# Shaping a nanobody against a bacterial acylphosphatase

This site on an acylphosphatase from Bacteria candidate phyla poses a mixed chemical problem. Its loops expose hydrophobic side chains, while the neighboring helices are rich in charged ones, especially arginine. A binder, here a nanobody (VHH), has to meet both kinds of surface at once.

Target sequence: MPEYQKMRVFGRVQRVLFRDSARRRAAASGLTGYVRNAEDGSLEIVAAGDGAKVAELFEWAKRGPIFARVDRYEISAVSFPETFGDFIIKY

Starting nanobody: QVQLQESGGGLVQAGGSLRLSCAASGNFSRLDIMGWYRQAPGKEREFVAGILSSGTANYADSVKGRFTISRDNAKNTVYLQMNSLKPEDTAVYYCAVDATLPSRPGAEDHYWGQGTQVTVSS

The two are predicted to dock like this:
């Protein structure tokens, strides 16, 4: 099963253009996966590709876009039965 | 490195309209999010509206339907059209941008203007 890196971002992270900013950066880096708003108010980023580029995306996400307030985050490895062909926003 | 010039604030009666502008200049390769905060006396800064270069926008609930954000990518300028103004909209409005600098193409920096006063009288 393909392995992805997952980041959960907590704080004022929804409705501040975080998903669109993450998608643009991930796509520009050639990463695959997704970003979505979770029901608990957090933001979830799942990414695969070049390890340095995943690290760059996650480092950016520790601060997020200018209107976000990131209070904390969690990073883990996850496995999925499917492979993503690009980087998408999941609703 | 990035300078923000705000304009368009002032005094207006309730129900009136104002249009704010903010032009960005300086040494940047890309402006991602442009937008506005506001701060009323005795309150913390509050997100008002933000817009991506793609035109995707988001608004605070308190201004949805009354305020419209737009941008001119060729002029690096963001606008806030404020209609149906209320006394509770009285605040200093700050322009805010995320910028990517040529010296650090993988990095993004946050920039803020000095603010413009909007006063809505009853």
């Amino acid at each position: 099963m393909p392995e992805y890196q997952k980041m959960r971002v907590f704080g004022r992270v929804q409705r501040v253009l975080f998903r669109d900013s993450a998608r643009r950066r991930a796509a520009a880096s050639g990463l695959t996966g997704y970003v979505r708003n979770a029901e608990d108010g957090s933001l979830e980023i799942v990414a695969a590709g070049d390890g340095a580029k995943v690290a760059e995306l996650f480092e950016w996400a520790k601060r997020g876009p200018i209107f976000a307030r990131v209070d904390r985050y969690e990073i883990s490895a996850v496995s999925f039965p499917e492979t993503f062909g690009d980087f998408i926003i999941k609703y | 490195q990035v300078q923000l010039q705000e304009s368009g604030g002032g005094l207006v009666q309730a129900g009136g309209s104002l249009r704010l502008s903010c032009a960005a200049s300086g040494n940047f390769s890309r402006l991602d999010i442009m937008g506005w905060y506001r701060q009323a006396p005795g309150k913390e800064r509050e997100f008002v509206a933000g817009i991506l270069s793609s035109g995707t926008a988001n608004y605070a609930d308190s201004v949805k339907g009354r305020f419209t954000i737009s941008r001119d990518n060729a002029k690096n300028t963001v606008y806030l059209q404020m209609n149906s103004l209320k006394p509770e909209d009285t605040a200093v409005y700050y322009c805010a941008v995320d910028a990517t600098l040529p010296s650090r193409p993988g990095a993004e920096d946050h920039y803020w203007g000095q603010g413009t006063q909007v006063t809505v009288s009853s």

All structures and binding changes described here are computed, and none has been confirmed by measurement. Numbering runs sequentially along each chain and follows no antibody scheme. Each round makes one or more swaps in the baseline, the best design so far. Target residues are always labelled as such; all others belong to the nanobody, whose binding loops are CDR1, CDR2 and CDR3.

## The binding loops and their bases

Round 1. What does L52M do in CDR2?

Prediction: Affinity is predicted to increase. Leucine and methionine both rest against target L17 and D20, so the contacts alone do not explain the gain. The longer, more flexible methionine may fit that surface more comfortably. L52M joins the baseline.

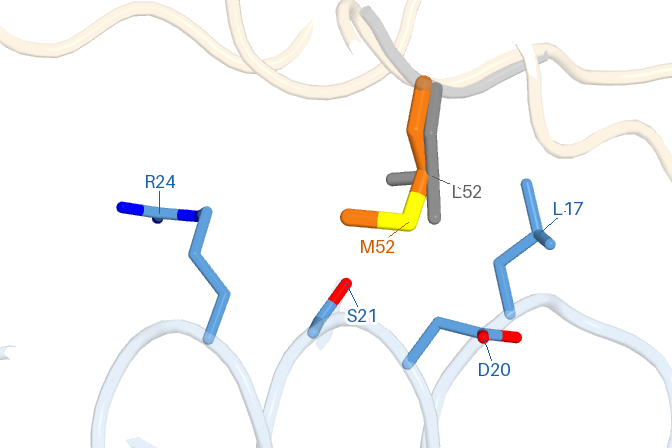
L52M beside target L17, D20, S21 and R24, with the old side chain in gray, the new one in orange and target residues in blue. Throughout, dashed lines are the polar contacts of just the one model drawn; only those that persist from model to model count as bonds in the text.

Round 2. How does H110K fare in CDR3?

Prediction: Computed binding is about the same, and the baseline keeps H110. Histidine hydrogen-bonds to target R63 and the backbone of target G64, and lies against target R63 and I66. Lysine keeps the target G64 and I66 contacts but brings a positive charge near target R63. That this is tolerated suggests the backbone bond matters more than the bond to the arginine.

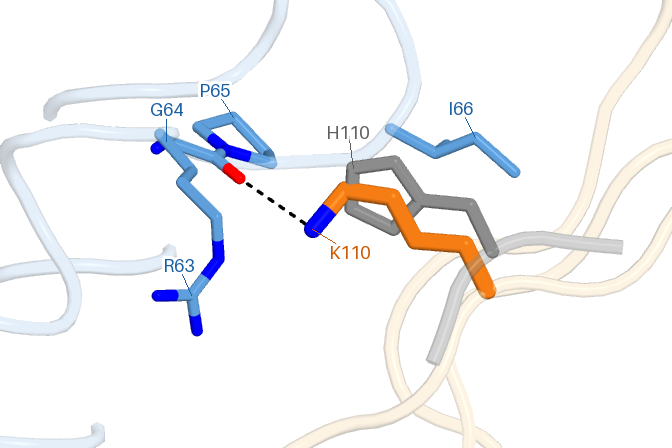
H110K with target R63, G64, P65 and I66.

Round 3. What follows from pairing G35R in CDR1 with V97I in CDR3?

Prediction: The pair is strongly disfavored by the calculation and is dropped. In the baseline, G35 only grazes target F67, as V97 does target I66. The variant has no reliably modelled binding position, so its contacts cannot be read. Arginine may crowd the space that glycine leaves open, but this round cannot separate the swaps.

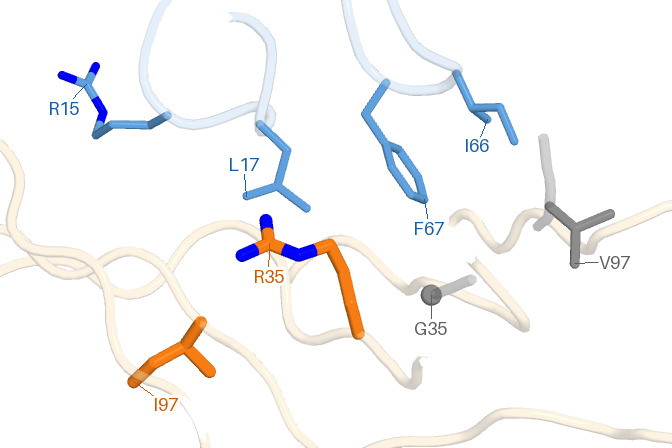
G35R and V97I with target R15, L17, I66 and F67.

Round 4. What happens when D32R reverses a charge in CDR1?

Prediction: The swap is predicted to destabilize the complex, so D32 stays. Aspartate forms a salt bridge with target R24. Arginine instead bridges to target D20, hydrogen-bonds to target S21 and touches target L17, while sitting near the like charge of target R24.

The nanobody also shifts. F47 reaches target R12, P105 gains a backbone hydrogen bond with target R24, and R30 moves away from that arginine. Meanwhile I33 loses target P65, and M52 loses target D20. The new contacts apparently do not repay the loss of the original charge pair and packing.

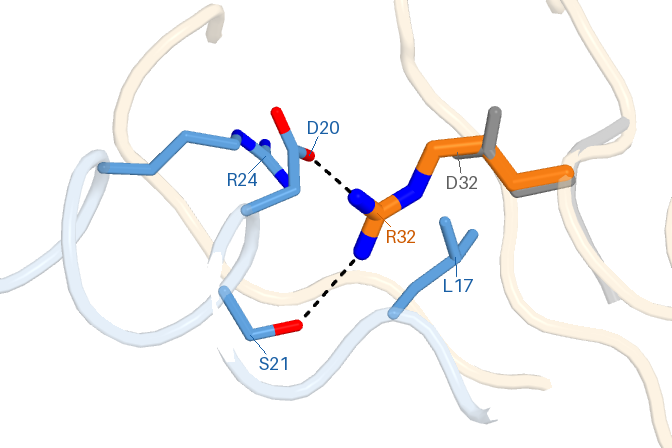
D32R with target L17, D20, S21 and R24, the old binder superimposed on the new pose.

Round 5. How does the complex respond to V97P in CDR3?

Prediction: Modelled binding is far weaker, and V97 is retained. Valine makes only glancing contact with target I66, and the proline variant cannot be placed on the target with confidence. Proline restricts the backbone and removes its amide hydrogen, so it may distort the base of CDR3.

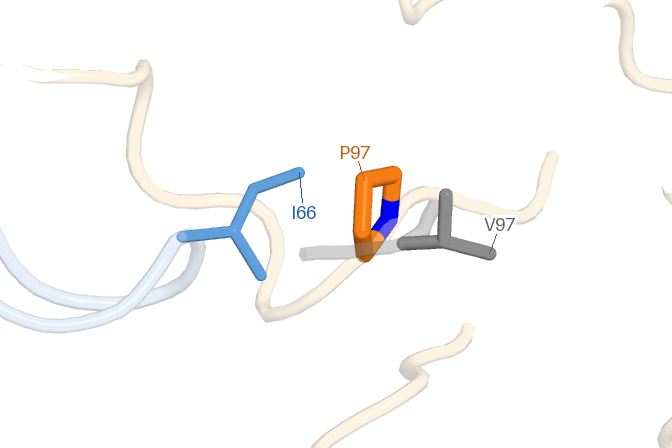
V97P near target I66, the variant overlaid on the earlier design's pose.

Round 6. What is the effect of G50V in CDR2?

Prediction: This swap is expected to hurt badly and is set aside. G50 lies just within reach of target L17 and F67, and with valine no dependable arrangement of the complex emerges. A branched side chain probably takes up room that those target residues need.

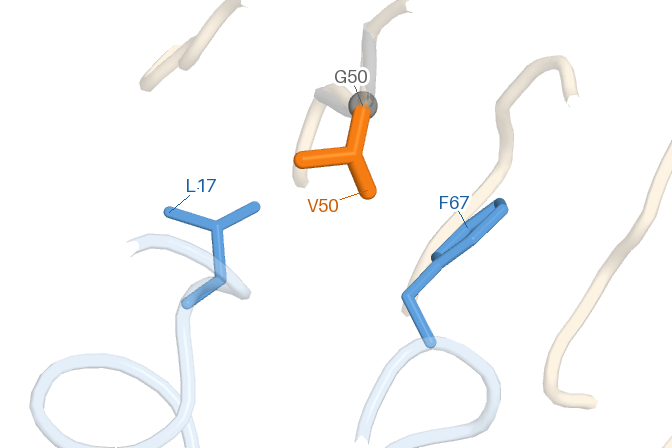
G50V with target L17 and F67.

## Where CDR1 and CDR3 meet the target

Round 7. Does R30L in CDR1 change the picture?

Prediction: The calculation shows no clear preference, so R30 remains. Arginine lies against target R24 despite their like charges, and leucine keeps that contact without the repulsion. Elsewhere, D32 gains packing against target R24 while E108 loses its packing against target R25. These changes may offset one another, or the repulsion may cost little to begin with.

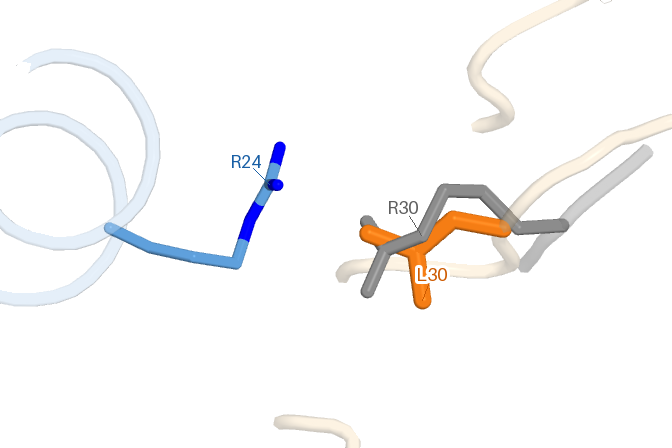
R30L beside target R24.

Round 8. What do D32N in CDR1 and H110Q in CDR3 do together?

Prediction: Predicted affinity decreases, and neither swap is kept. N32 still touches target R24 but has no charge for a salt bridge. Q110 stays against target I66 but loses histidine's contacts with target R63 and the backbone of target G64. I33 also parts from target P65. Either swap, or both, could be responsible.

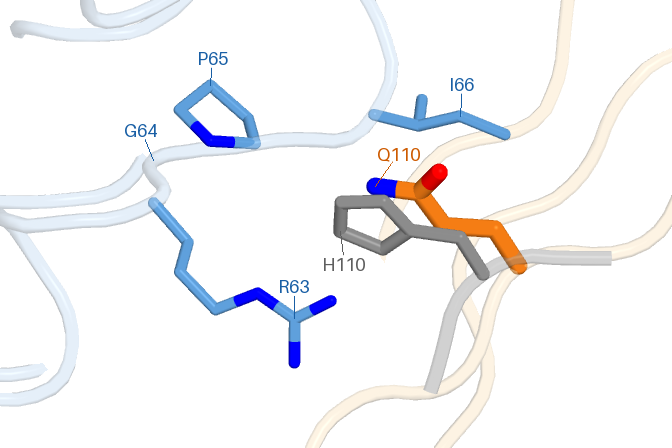
H110Q with target R63, G64, P65 and I66.

Round 9. What comes of shortening a CDR1 side chain with I33V?

Prediction: Predicted binding is essentially unchanged, and I33 stays. Isoleucine touches target L17, P65 and F67, whereas valine reaches only target L17 and F67. The contact with the proline therefore seems dispensable while the other hydrophobic contacts hold.

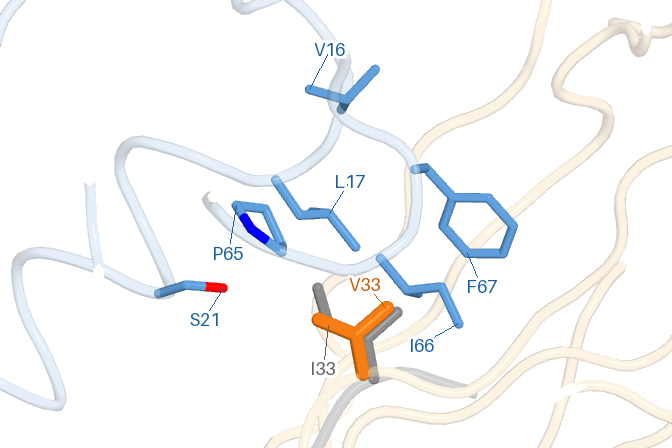
I33V with target residues including L17, P65 and F67.

Round 10. How does H110I in CDR3 compare with the baseline?

Prediction: It is predicted to destabilize the complex severely and is discarded. The variant yields no trustworthy binding geometry. Isoleucine's side chain cannot make histidine's hydrogen bonds to target R63 and the backbone of target G64. Since the tolerated lysine keeps the backbone bond, losing it is a plausible cause, although isoleucine's branched shape could also matter.

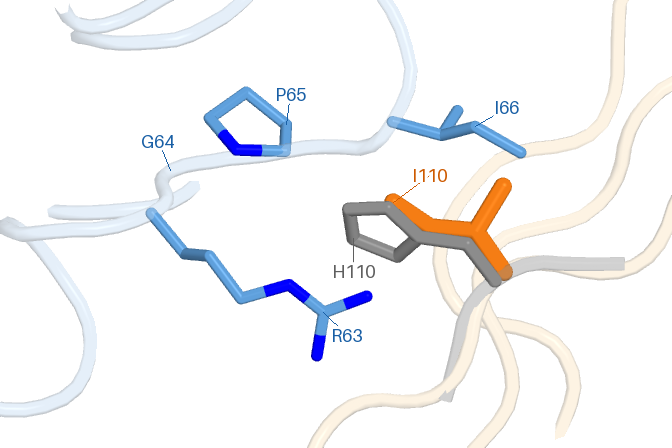
H110I with target R63, G64, P65 and I66, the variant overlaid on the earlier design's pose.

## The flanks and the hydrophobic center

Round 11. What results from S103P and G106T, both in CDR3?

Prediction: Computed affinity holds about level, and the baseline is unchanged. Neither serine nor proline at 103 makes lasting contact with the target. G106 skims target R25 and E56, while threonine settles against target E56. The added contact brings no evident benefit in this pairing.

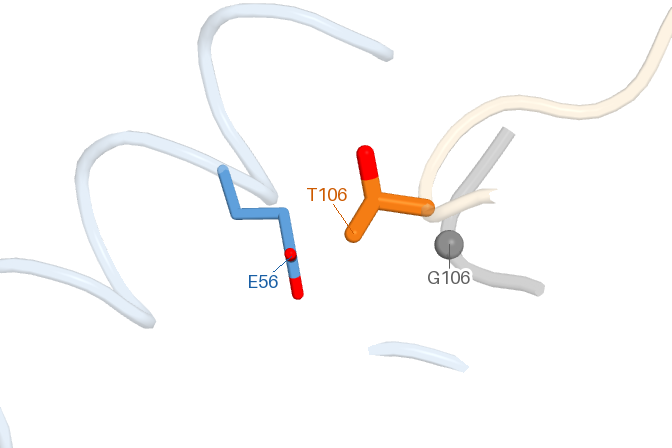
G106T beside target E56.

Round 12. What does lengthening a CDR2 side chain with N58Q do?

Prediction: The swap is favored by the calculation and enters the baseline. Both amides lie against target R15 and L17, so no new partner accounts for the gain. Glutamine's extra methylene may let it sit better along this target loop while remaining slim and polar.

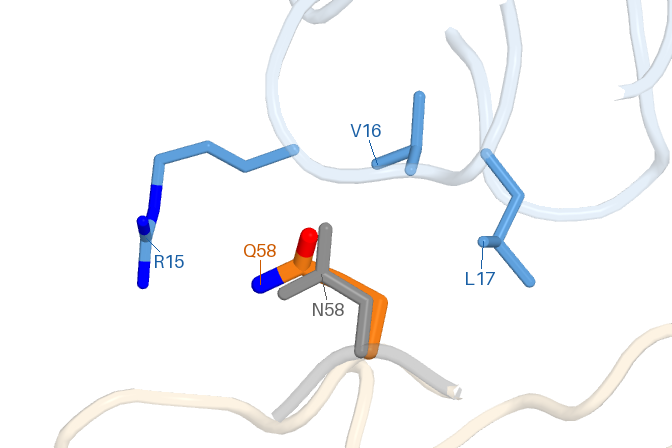
N58Q with target R15, V16 and L17.

Round 13. How does G35R in CDR1 behave on its own?

Prediction: Predicted affinity decreases sharply, so G35 is kept. Glycine's faint contact with target F67 gives way to a complex that cannot be modelled reliably. G35R alone is thus enough for a loss like that in round 3, perhaps through bulk or buried charge. The effect of V97I remains unknown.

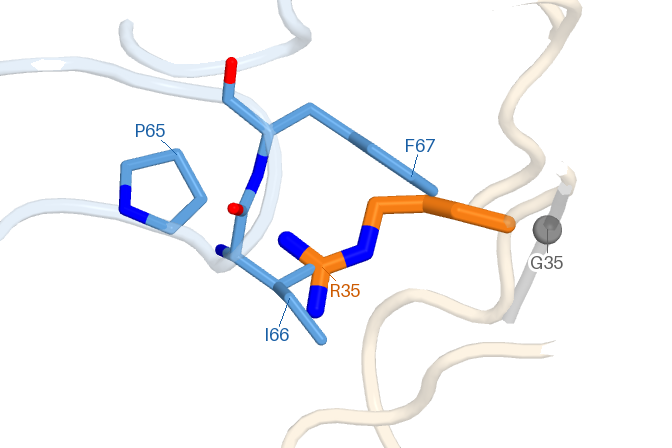
G35R with target P65, I66 and F67, the variant overlaid on the earlier design's pose.

Round 14. What happens when M52L in CDR2 accompanies H110Q in CDR3?

Prediction: Modelled binding is much weaker, and both swaps are rejected. The restored leucine touches target D20 but lacks methionine's contact with target L17. Q110 again keeps target I66 while losing target R63 and the backbone bond to target G64. I33 gains contact with target I66. Undoing round 1 probably contributes, as may the lost hydrogen bond, but their shares cannot be assigned.

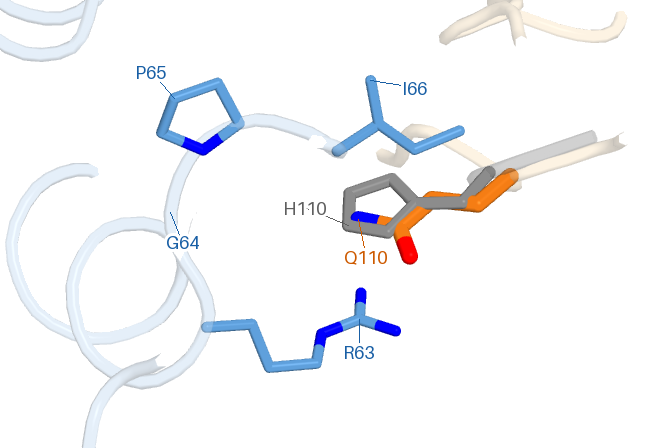
H110Q beside target R63, G64, P65 and I66.

Round 15. What about a hydrophobic swap in CDR1, G35L?

Prediction: The calculation strongly disfavors it, and glycine stays. Where G35 brushes target F67, leucine leaves the nanobody without a credible placement. Both a charged and an uncharged side chain fare poorly here, which points to lack of space as the shared cause.

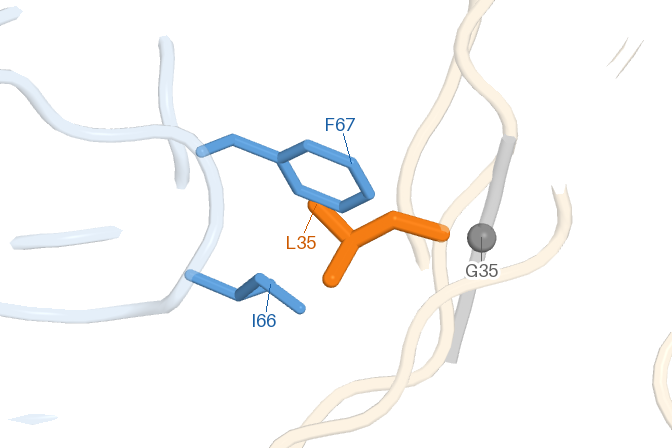
G35L with target I66 and F67, the variant overlaid on the earlier design's pose.

Round 16. How do E108D and Y111I act together in CDR3?

Prediction: They are predicted to stabilize the complex, and both join the baseline. E108 lies against target R25, forms a salt bridge with it and hydrogen-bonds to target W60. The shorter aspartate keeps those polar links and adds a salt bridge and a backbone hydrogen bond with target R63. Position 111 hardly meets target I66 as either tyrosine or isoleucine. The contacts suggest better charge pairing, but neither swap is tested alone, so the credit belongs to the pair.

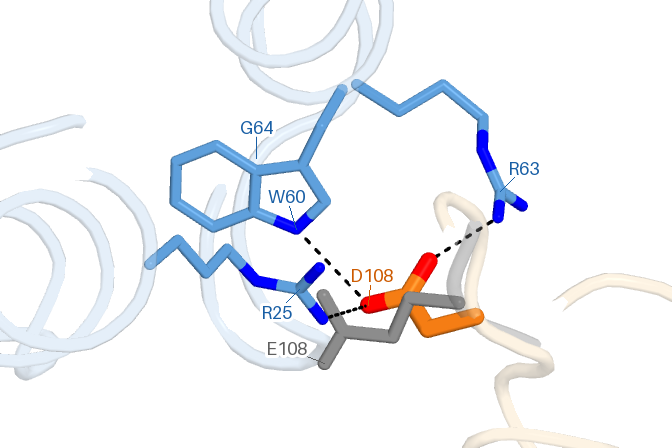
E108D with target R25, W60, R63 and G64.

Round 17. What does G106T in CDR3 do by itself?

Prediction: It is expected neither to help nor to hurt, and is not adopted. As in round 11, threonine rests on target E56, where glycine only skims target R25 and E56. The extra packing appears to add little.

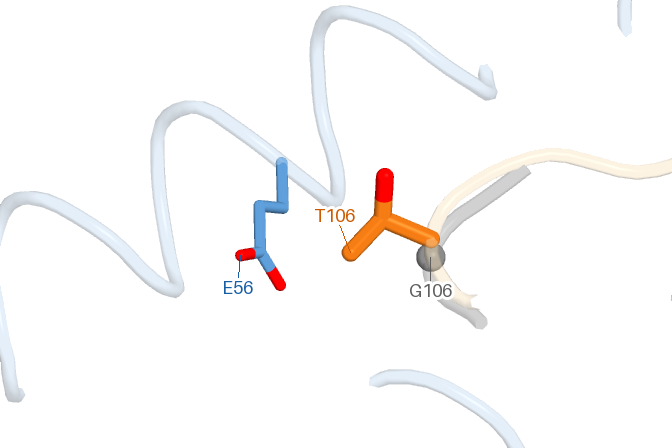
G106T next to target E56.

Round 18. How does an aromatic swap, Q58Y, fare in CDR2?

Prediction: Predicted binding is far weaker, so Q58 remains. Tyrosine keeps glutamine's contacts with target R15 and L17 and adds a hydrogen bond to target R19. These contacts do not explain the loss. The rigid ring may fit poorly where a flexible amide can adjust.

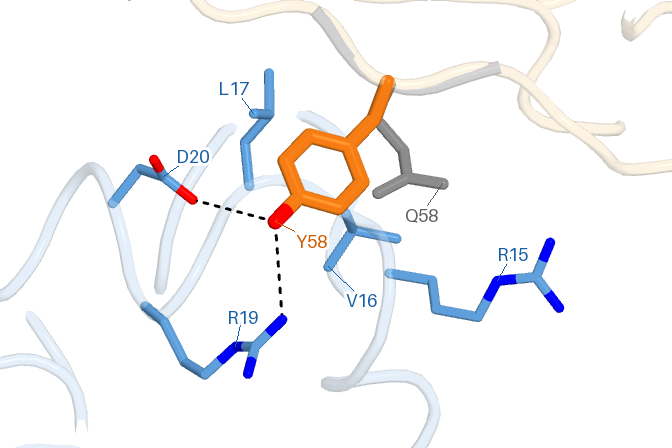
Q58Y with target R15, V16, L17, R19 and D20.

## The whole interface

The best design carries L52M, N58Q, E108D and Y111I. Its predicted binding is far stronger than that of the starting nanobody, and its interface is modelled with confidence.

Final nanobody: QVQLQESGGGLVQAGGSLRLSCAASGNFSRLDIMGWYRQAPGKEREFVAGIMSSGTAQYADSVKGRFTISRDNAKNTVYLQMNSLKPEDTAVYYCAVDATLPSRPGADDHIWGQGTQVTVSS

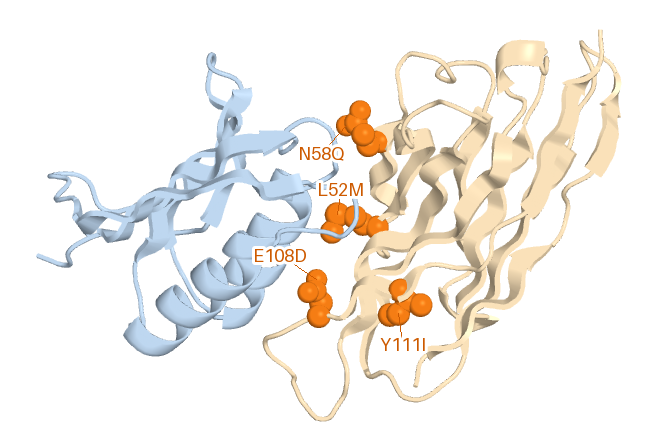
The final complex, with the target in pale blue, the binder in pale orange and side chains that differ from the start as orange spheres.

The predictions favor a binder that covers the target's hydrophobic loops while leaving them room. I33, Y37, F47 and A96 surround target F67, while A96, D98, H110 and W112 meet target I66, with D98 also bonding to its backbone. Of these, only 33 and 110 are varied. Position 33 accepts isoleucine or valine, and 110 accepts histidine or lysine, both of which hydrogen-bond to the backbone of target G64. Beside target L17, flexible side chains are preferred: methionine at 52 and glutamine at 58.

Around this center, the favored design pairs acids with arginines: D32 with target R24, the untested D61 with target R15, and D108, introduced alongside I111, with target R25 and R63. The swaps tried at 30, 103 and 106 make little computed difference.

The predictions argue against adding bulk at G35 or G50, proline at 97, tyrosine at 58, isoleucine at 110 and a reversed charge at 32. Asparagine at 32 and glutamine at 110 are also suspect, although both appear only in combined swaps.